Mutational analysis of a nanobody designed against elongation factor 1-beta

Target, elongation factor 1-beta from Nitrososphaerota: MNILVARMKILPNGPGIKASTFEPLIIDILPDGAKIRQITEEPIAFGLFTVFADVEFEDKPGALDVVEEYVNKLEQVSELETIAVSNTSTGVGE

Starting binder, a 113-residue nanobody: EVQLVESGGGVVQPGGSLRLSCVASRITVSDYDMAWYRQTPGNQRDWLATIYDSGGTTYADSVKGRFTVSRDNAKNTVYLQMNSLRPEDTALYYCRDVNRKYWGQGTLVTVSS

This is the structural model for those sequences.
């Protein structure tokens, strides 16, 4: 299988920025062949959230780097860290 | 080529309900992520809801709890059930195949007394 899923941990740059904020933003910036599997959030405090985006993409050289670069360019992103990568197309790493 | 045809728009009083339909051709809706957007004059299209190929759903805060996205795979149709409608929900509503980046032509919803 040549499909990978990356779980990306996103630290937003302000309060009130959460999974529903990132859904339309990430939809519009992902390259062809990449898609959102899910976006979730964990509240921290004071209206701040940690956001987790699971993104599916083809296993090609540099593909994850491109996805990370596009997401990291979003104005709403303070920090981005890929915390897990799974190499199956069947949804392992849910 | 993929075609998405929205319907079910109309005029409704505040507090009312409508169900919009998006019938797809040349794609199977359950294979793709499908989304609803709306647009008011002079503004960008606002994302409202996504239904993923897995069946999972997510919603914009402005509509969560009032709108429900669903699909009927036998009819190759995506729905948007809109409840507790408000005047600010007045807009042209679009269906989108998110993965293939196709849009429908829109259906108009007017919420006014």
């Amino acid at each position: 299988m040549n499909i990978l899923v990356a779980r990306m941990k996103i630290l937003p740059n302000g309060p009130g920025i959460k999974a529903s904020t990132f859904e339309p933003l990430i939809i519009d910036i992902l390259p062809d062949g990449a898609k959102i599997r899910q976006i979730t959030e964990e509240p921290i405090a004071f209206g701040l959230f940690t956001v987790f985006a699971d993104v599916e993409f083809e296993d090609k050289p540099g593909a994850l780097d491109v996805v990370e670069e596009y997401v990291n360019k979003l104005e709403q992103v303070s920090e981005l860290e890929t915390i897990a990568v799974s190499n199956t197309s069947t949804g392992v790493g849910e | 080529e993929v075609q998405l045809v929205e319907s079910g728009g109309g005029v409704v009083q505040p507090g009312g309900s409508l169900r919009l339909s998006c019938v797809a051709s040349r794609i199977t809706v359950s294979d793709y992520d499908m989304a609803w957007y709306r647009q008011t004059p002079g503004n960008q299209r606002d994302w409202l809801a996504t239904i993923y190929d897995s069946g999972g759903t997510t919603y914009a805060d402005s509509v969560k709890g009032r709108f429900t996205v669903s699909r009927d795979n036998a009819k190759n149709t995506v729905y948007l059930q809109m409840n507790s409608l408000r005047p600010e929900d007045t807009a042209l509503y679009y269906c989108r195949d998110v993965n293939r980046k196709y849009w429908g032509q829109g259906t108009l919803v007017t919420v006014s007394s």

The site comprised the target's helical residues Ser20, Glu23, Pro24 and Ile27 to Ile29, a strand from Lys35 to Ile39, and loop residues Lys18 and Leu30. Numbering is sequential along each chain and follows no antibody scheme. All structures and binding outcomes were computational predictions, and none came from an assay. Each step mutated the reference, meaning the best design up to that point.

Step 1 introduced Y59F in CDR2, where Tyr59 only grazed target Ser20. In this variant, the predicted association with the target was stronger than in the starting design, and it became the reference. Phe59 made the same marginal contact, so the contacts did not explain why removing the hydroxyl helped.

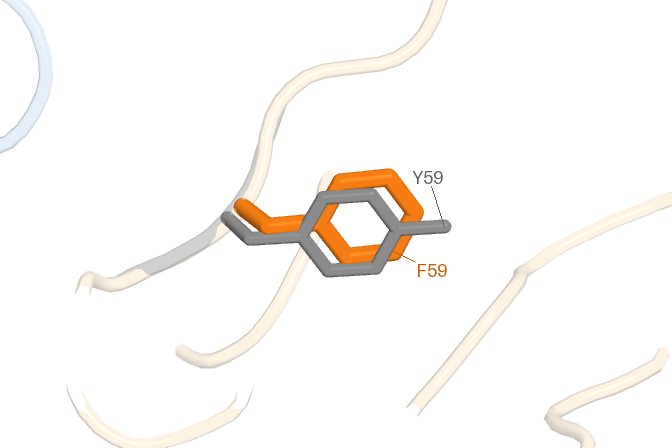
Y59F, with the old side chain gray and the new one orange; target residues, blue in close-ups, are too distant to appear here. In every panel, a dashed line is a polar contact in that particular model; the description keeps to bonds found in a majority of the models.

Step 2 made V98T in CDR3, where Val98 rested against target Ile27. The variant was predicted to bind far worse and was discarded. No reliable bound arrangement emerged. A hydroxyl beside a hydrophobic side chain may have been costly in this version of the binder.

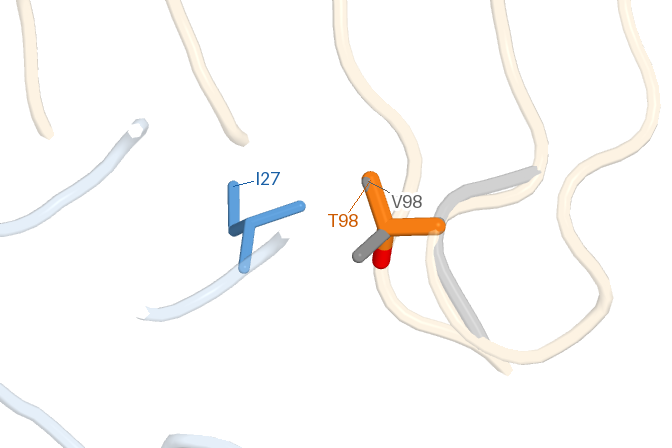
V98T overlaid on the earlier pose, with target Ile27.

Step 3 tested N99D in CDR3, where Asn99 brushed target Lys35. Predicted affinity went down, and the mutation was dropped. Asp99 lay against Lys35, while binder Asp33 lost its salt bridge to that lysine, suggesting that the carboxylates competed for one charge.

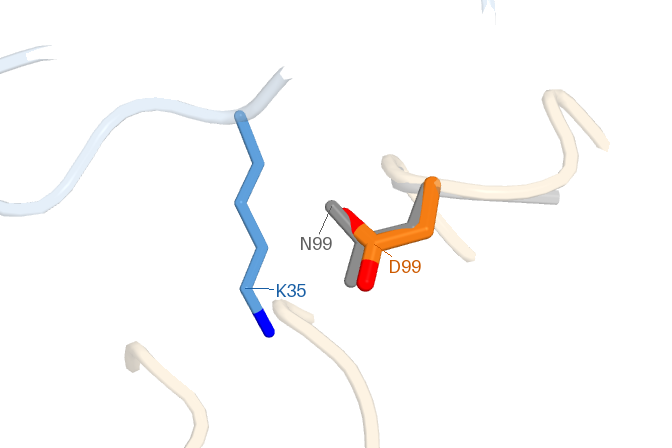
N99D beside target Lys35.

Step 4 applied D53G to a CDR2 aspartate that formed a salt bridge with target Lys35. Relative to the reference, it made the modelled interaction much weaker and was not kept. The binder could not be placed with confidence, plausibly because glycine removed the charge pair and loosened the loop.

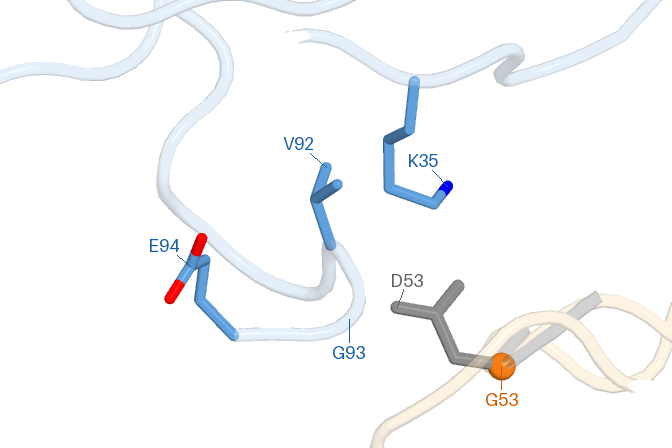
D53G overlaid on the earlier pose, with target Lys35, Val92, Gly93 and Glu94.

Step 5 introduced D33N in CDR1, where Asp33 also paired with target Lys35. The mutation greatly strengthened predicted binding and was carried forward. Asn33 exchanged the salt bridge for a hydrogen bond to the backbone of target Ile36, and binder Tyr52 gained contact with target Gln38. An amide can donate a hydrogen bond where a carboxylate cannot, which probably suited the exposed strand backbone.

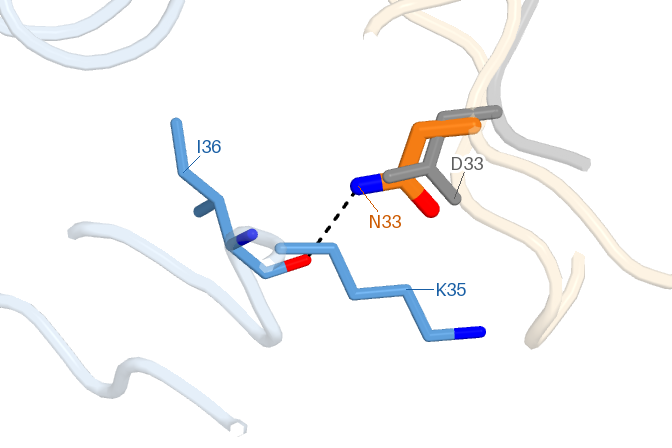
D33N with target Lys35 and Ile36.

Step 6 made R96S in CDR3, replacing the salt-bridge partner of target Asp28. In this variant, computed binding was far weaker than in the reference, so Arg96 stayed. The complex was poorly defined, consistent with serine lacking the reach and charge to engage the aspartate.

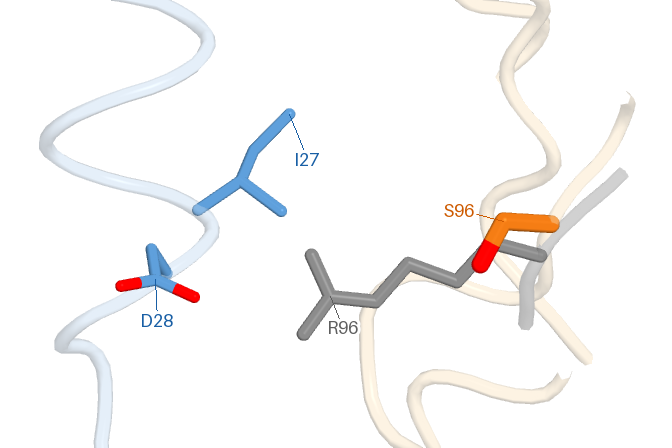
R96S with target Ile27 and Asp28.

Step 7 tested N33F at the asparagine bonded to the backbone of target Ile36. The variant was expected to bind much worse and was set aside. It had no dependable docking position. The phenyl ring could not supply the hydrogen bond and may have crowded the strand.

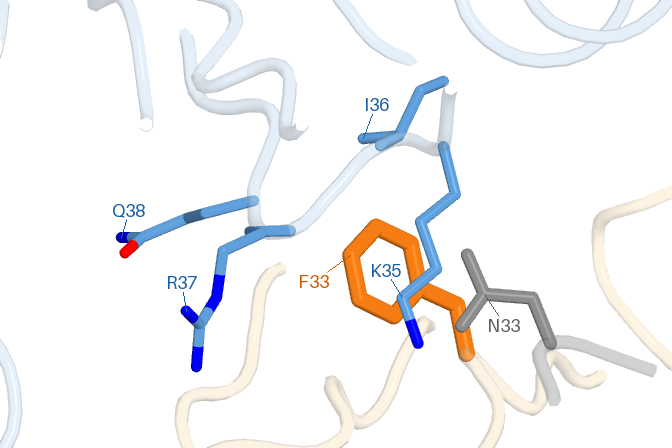
N33F beside target Lys35 to Gln38.

Step 8 combined Y52H in CDR2 with R100K in CDR3. Tyr52 hydrogen-bonded to target Glu23 and lay against Glu23, Ile36 and Gln38, whereas Arg100 had no consistent partner. Predicted affinity fell, and neither mutation was kept. His52 preserved the contacts except that with Gln38, while binder Thr50 and Thr58 engaged target Glu23 further. The smaller ring may have covered the site less well, although its effect was not isolated.

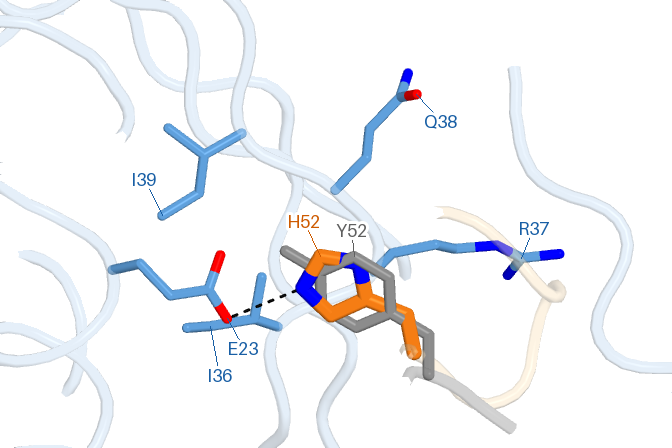
Y52H with target Glu23 and Ile36 to Ile39.

Step 9 introduced K101L in CDR3, where Lys101 had no persistent target contact. Compared with the reference, it made the predicted interaction far weaker and was rejected. No well-defined complex resulted, and the contacts of the reference offered no explanation.

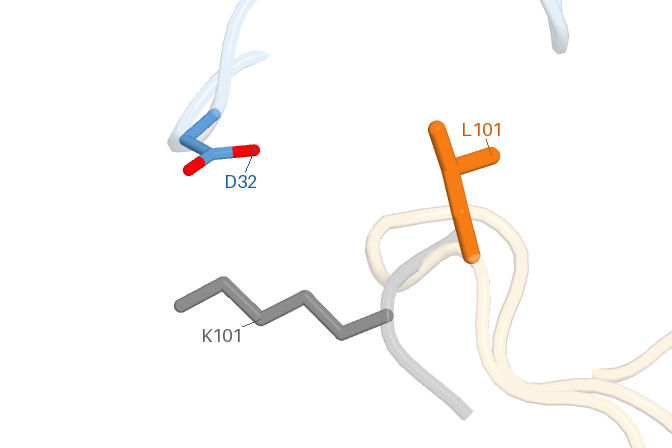
K101L overlaid on the earlier pose, with target Asp32.

Step 10 made N99R, at an asparagine that now lightly touched target Ala34. The mutation sharply weakened modelled binding and was dropped. The binder's placement became uncertain, possibly because a long cationic side chain was repelled by nearby target Lys35.

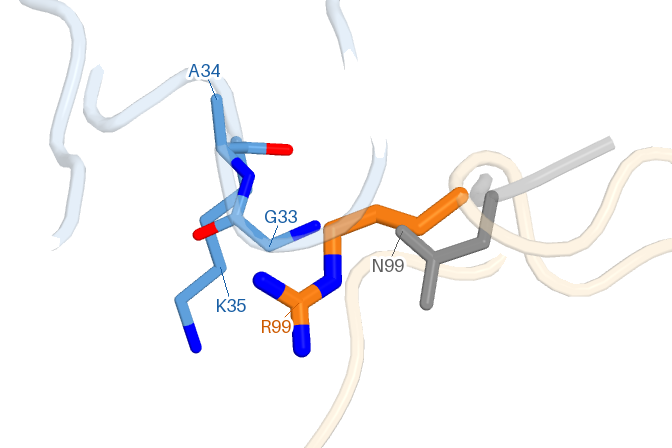
N99R overlaid on the earlier pose, with target Gly33, Ala34 and Lys35.

Step 11 paired V98T with N99D, at residues that respectively leaned on target Ile27 and skimmed target Ala34. In this variant, predicted binding was stronger than in the reference, and both mutations were carried forward. Thr98 kept the Ile27 contact, and Asp99 settled against target Lys35 in a salt bridge. Each mutation had been unfavorable alone, but in a binder that still carried Asp33. The intervening D33N may have freed Lys35 to pair with Asp99, though the gain could not be assigned to either new mutation.

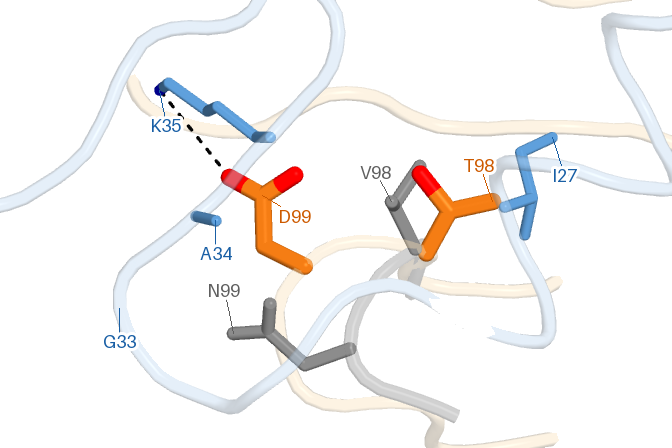
V98T and N99D with target Ile27, Gly33, Ala34 and Lys35.

Step 12 combined F59D and D99E. Phe59 grazed target Ser20, and Asp99 was paired with target Lys35. The variant was predicted to bind worse and was discarded. Both new residues kept those contacts, and binder Thr50 gained packing against target Glu23, but binder Tyr52 lost target Gln38. Either the added charge at position 59 or the longer acid at 99 could have shifted the fit.

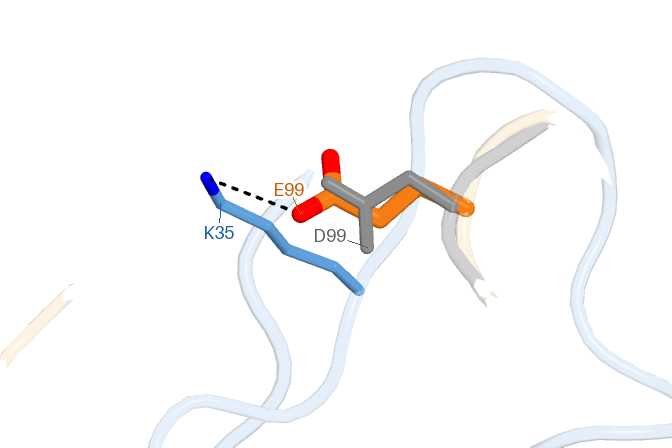
D99E beside target Lys35.

Step 13 made Y32I and N33S in CDR1, where Tyr32 brushed target Lys35 and Asn33 bonded to the backbone of target Ile36. Predicted affinity declined, and the reference stood. Ile32 remained peripheral, while Ser33 scarcely reached Ile36. The lost hydrogen bond was the likelier cause, although the mutations were not separated.

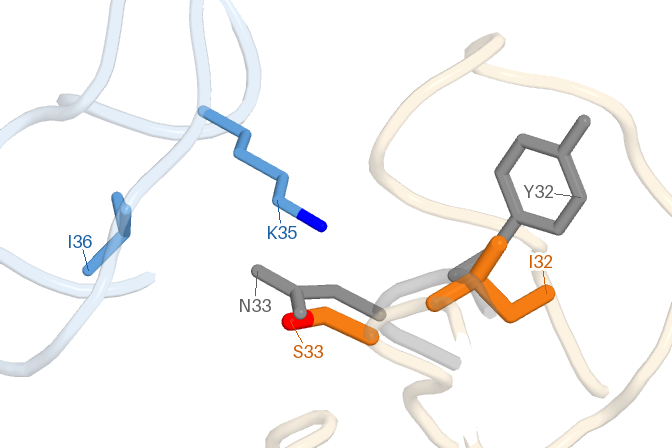
Y32I and N33S with target Lys35 and Ile36.

Step 14 tested Y32Q alone, at the same tyrosine bordering target Lys35. Relative to the reference, it made the computed interaction neither appreciably stronger nor weaker, and it was not adopted. Gln32 touched Lys35 just as lightly, suggesting that the aromatic ring contributed little.

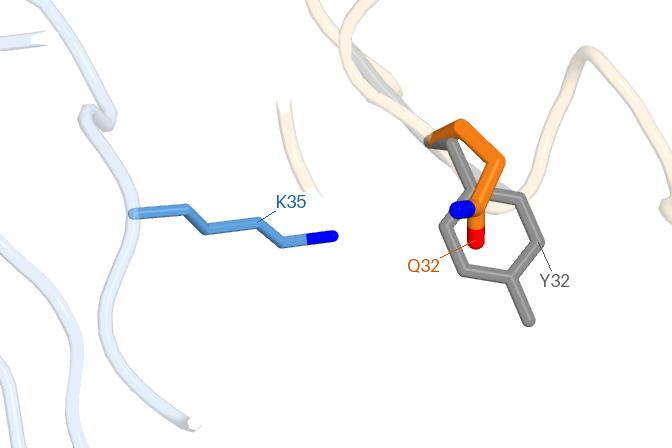
Y32Q beside target Lys35.

Step 15 combined N33R and Y52L, replacing the asparagine bonded to target Ile36 and the tyrosine spanning target Glu23, Ile36 and Gln38. The pair severely weakened predicted binding and was rejected. No trustworthy bound geometry was obtained. Arginine may have been too bulky beside the strand, and leucine had no polar group to offer Glu23.

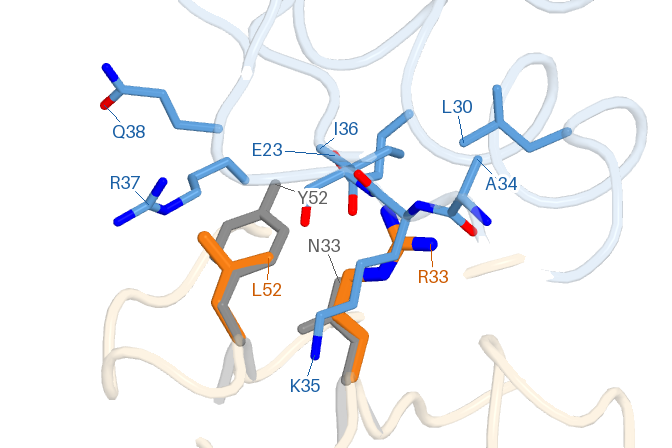
N33R and Y52L overlaid on the earlier pose, with target Glu23, Leu30 and Ala34 to Gln38.

Step 16 made Y52S alone, at that same tyrosine between the target's helix and strand. In this variant, the modelled association was far weaker than in the reference, so Tyr52 stayed. The binder found no convincing position. Serine retained a hydroxyl but probably could neither reach target Glu23 nor fill the space left by the ring.

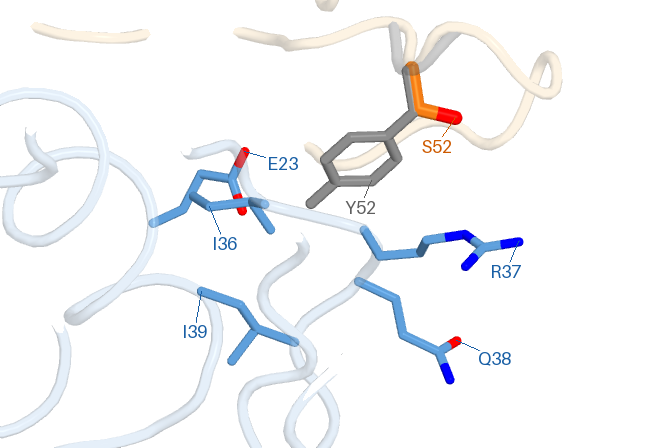
Y52S overlaid on the earlier pose, with target Glu23 and Ile36 to Ile39.

Step 17 introduced D31L in CDR1, where the backbone of Asp31 hydrogen-bonded to target Lys35. The variant was predicted to bind about equally, and the reference was retained. Leu31 made the same bond, presumably because a main-chain contact depended little on the side chain.

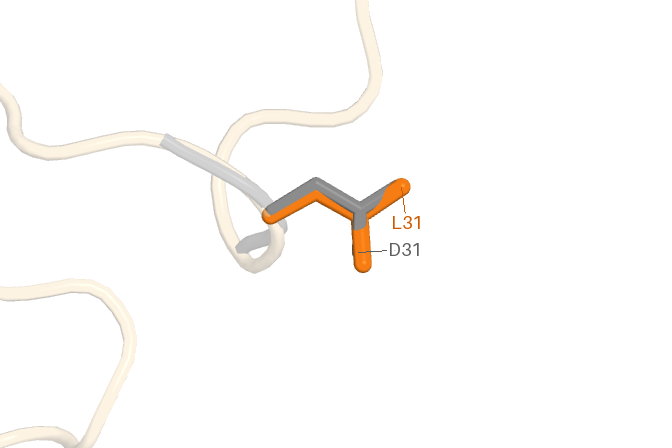
D31L, with no target residue near enough to be drawn.

The best design overall came from step 11 and carried D33N, Y59F, V98T and N99D. It was predicted to bind far better than the start, with a confidently modelled interface.

Final sequence: EVQLVESGGGVVQPGGSLRLSCVASRITVSDYNMAWYRQTPGNQRDWLATIYDSGGTTFADSVKGRFTVSRDNAKNTVYLQMNSLRPEDTALYYCRDTDRKYWGQGTLVTVSS

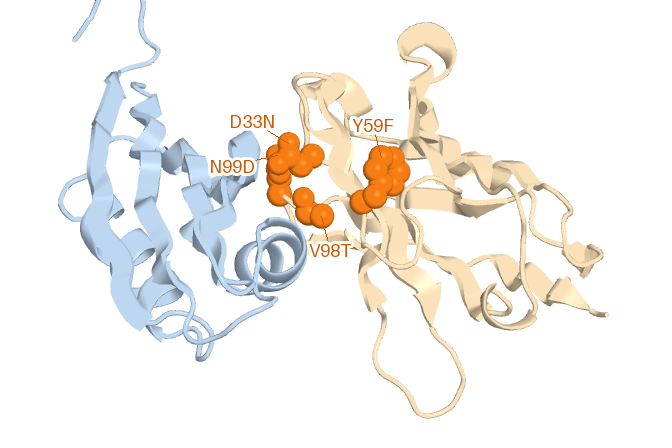
The final complex, with the target pale blue, the binder pale orange and the side chains changed from the start as orange spheres.

Along the target's strand, the predictions favored a small amide at binder position 33 to bond with the Ile36 backbone, and aspartates at binder positions 53 and 99 to pair with target Lys35. Placement of these acids appeared to matter more than their number, since Asp99 was favored only alongside Asn33 and Thr98. Binder position 52 called for a large, hydrogen-bonding aromatic, with tyrosine linking target Glu23 to Ile36 and Gln38.

Along the target's helix, the favored binder set Arg96 against Asp28, Thr98 against Ile27, and Thr50 and Thr58 against Glu23. Framework Trp47 covered target Ser20, Glu23 and Pro24, and framework Asp61 paired with target Lys18, although binder positions 47, 50, 58 and 61 were never varied. Binder Lys101 hydrogen-bonded to the backbone of target Asp28 and Leu30 in the final model, a possible reason for its earlier sensitivity. Phenylalanine was preferred at binder position 59, while positions 31 and 32 tolerated the single mutations tried. The predictions argued against shrinking binder Tyr52, placing bulky residues at 33 or a positive charge at 99, and removing the charged side chains at 53, 96 or 101.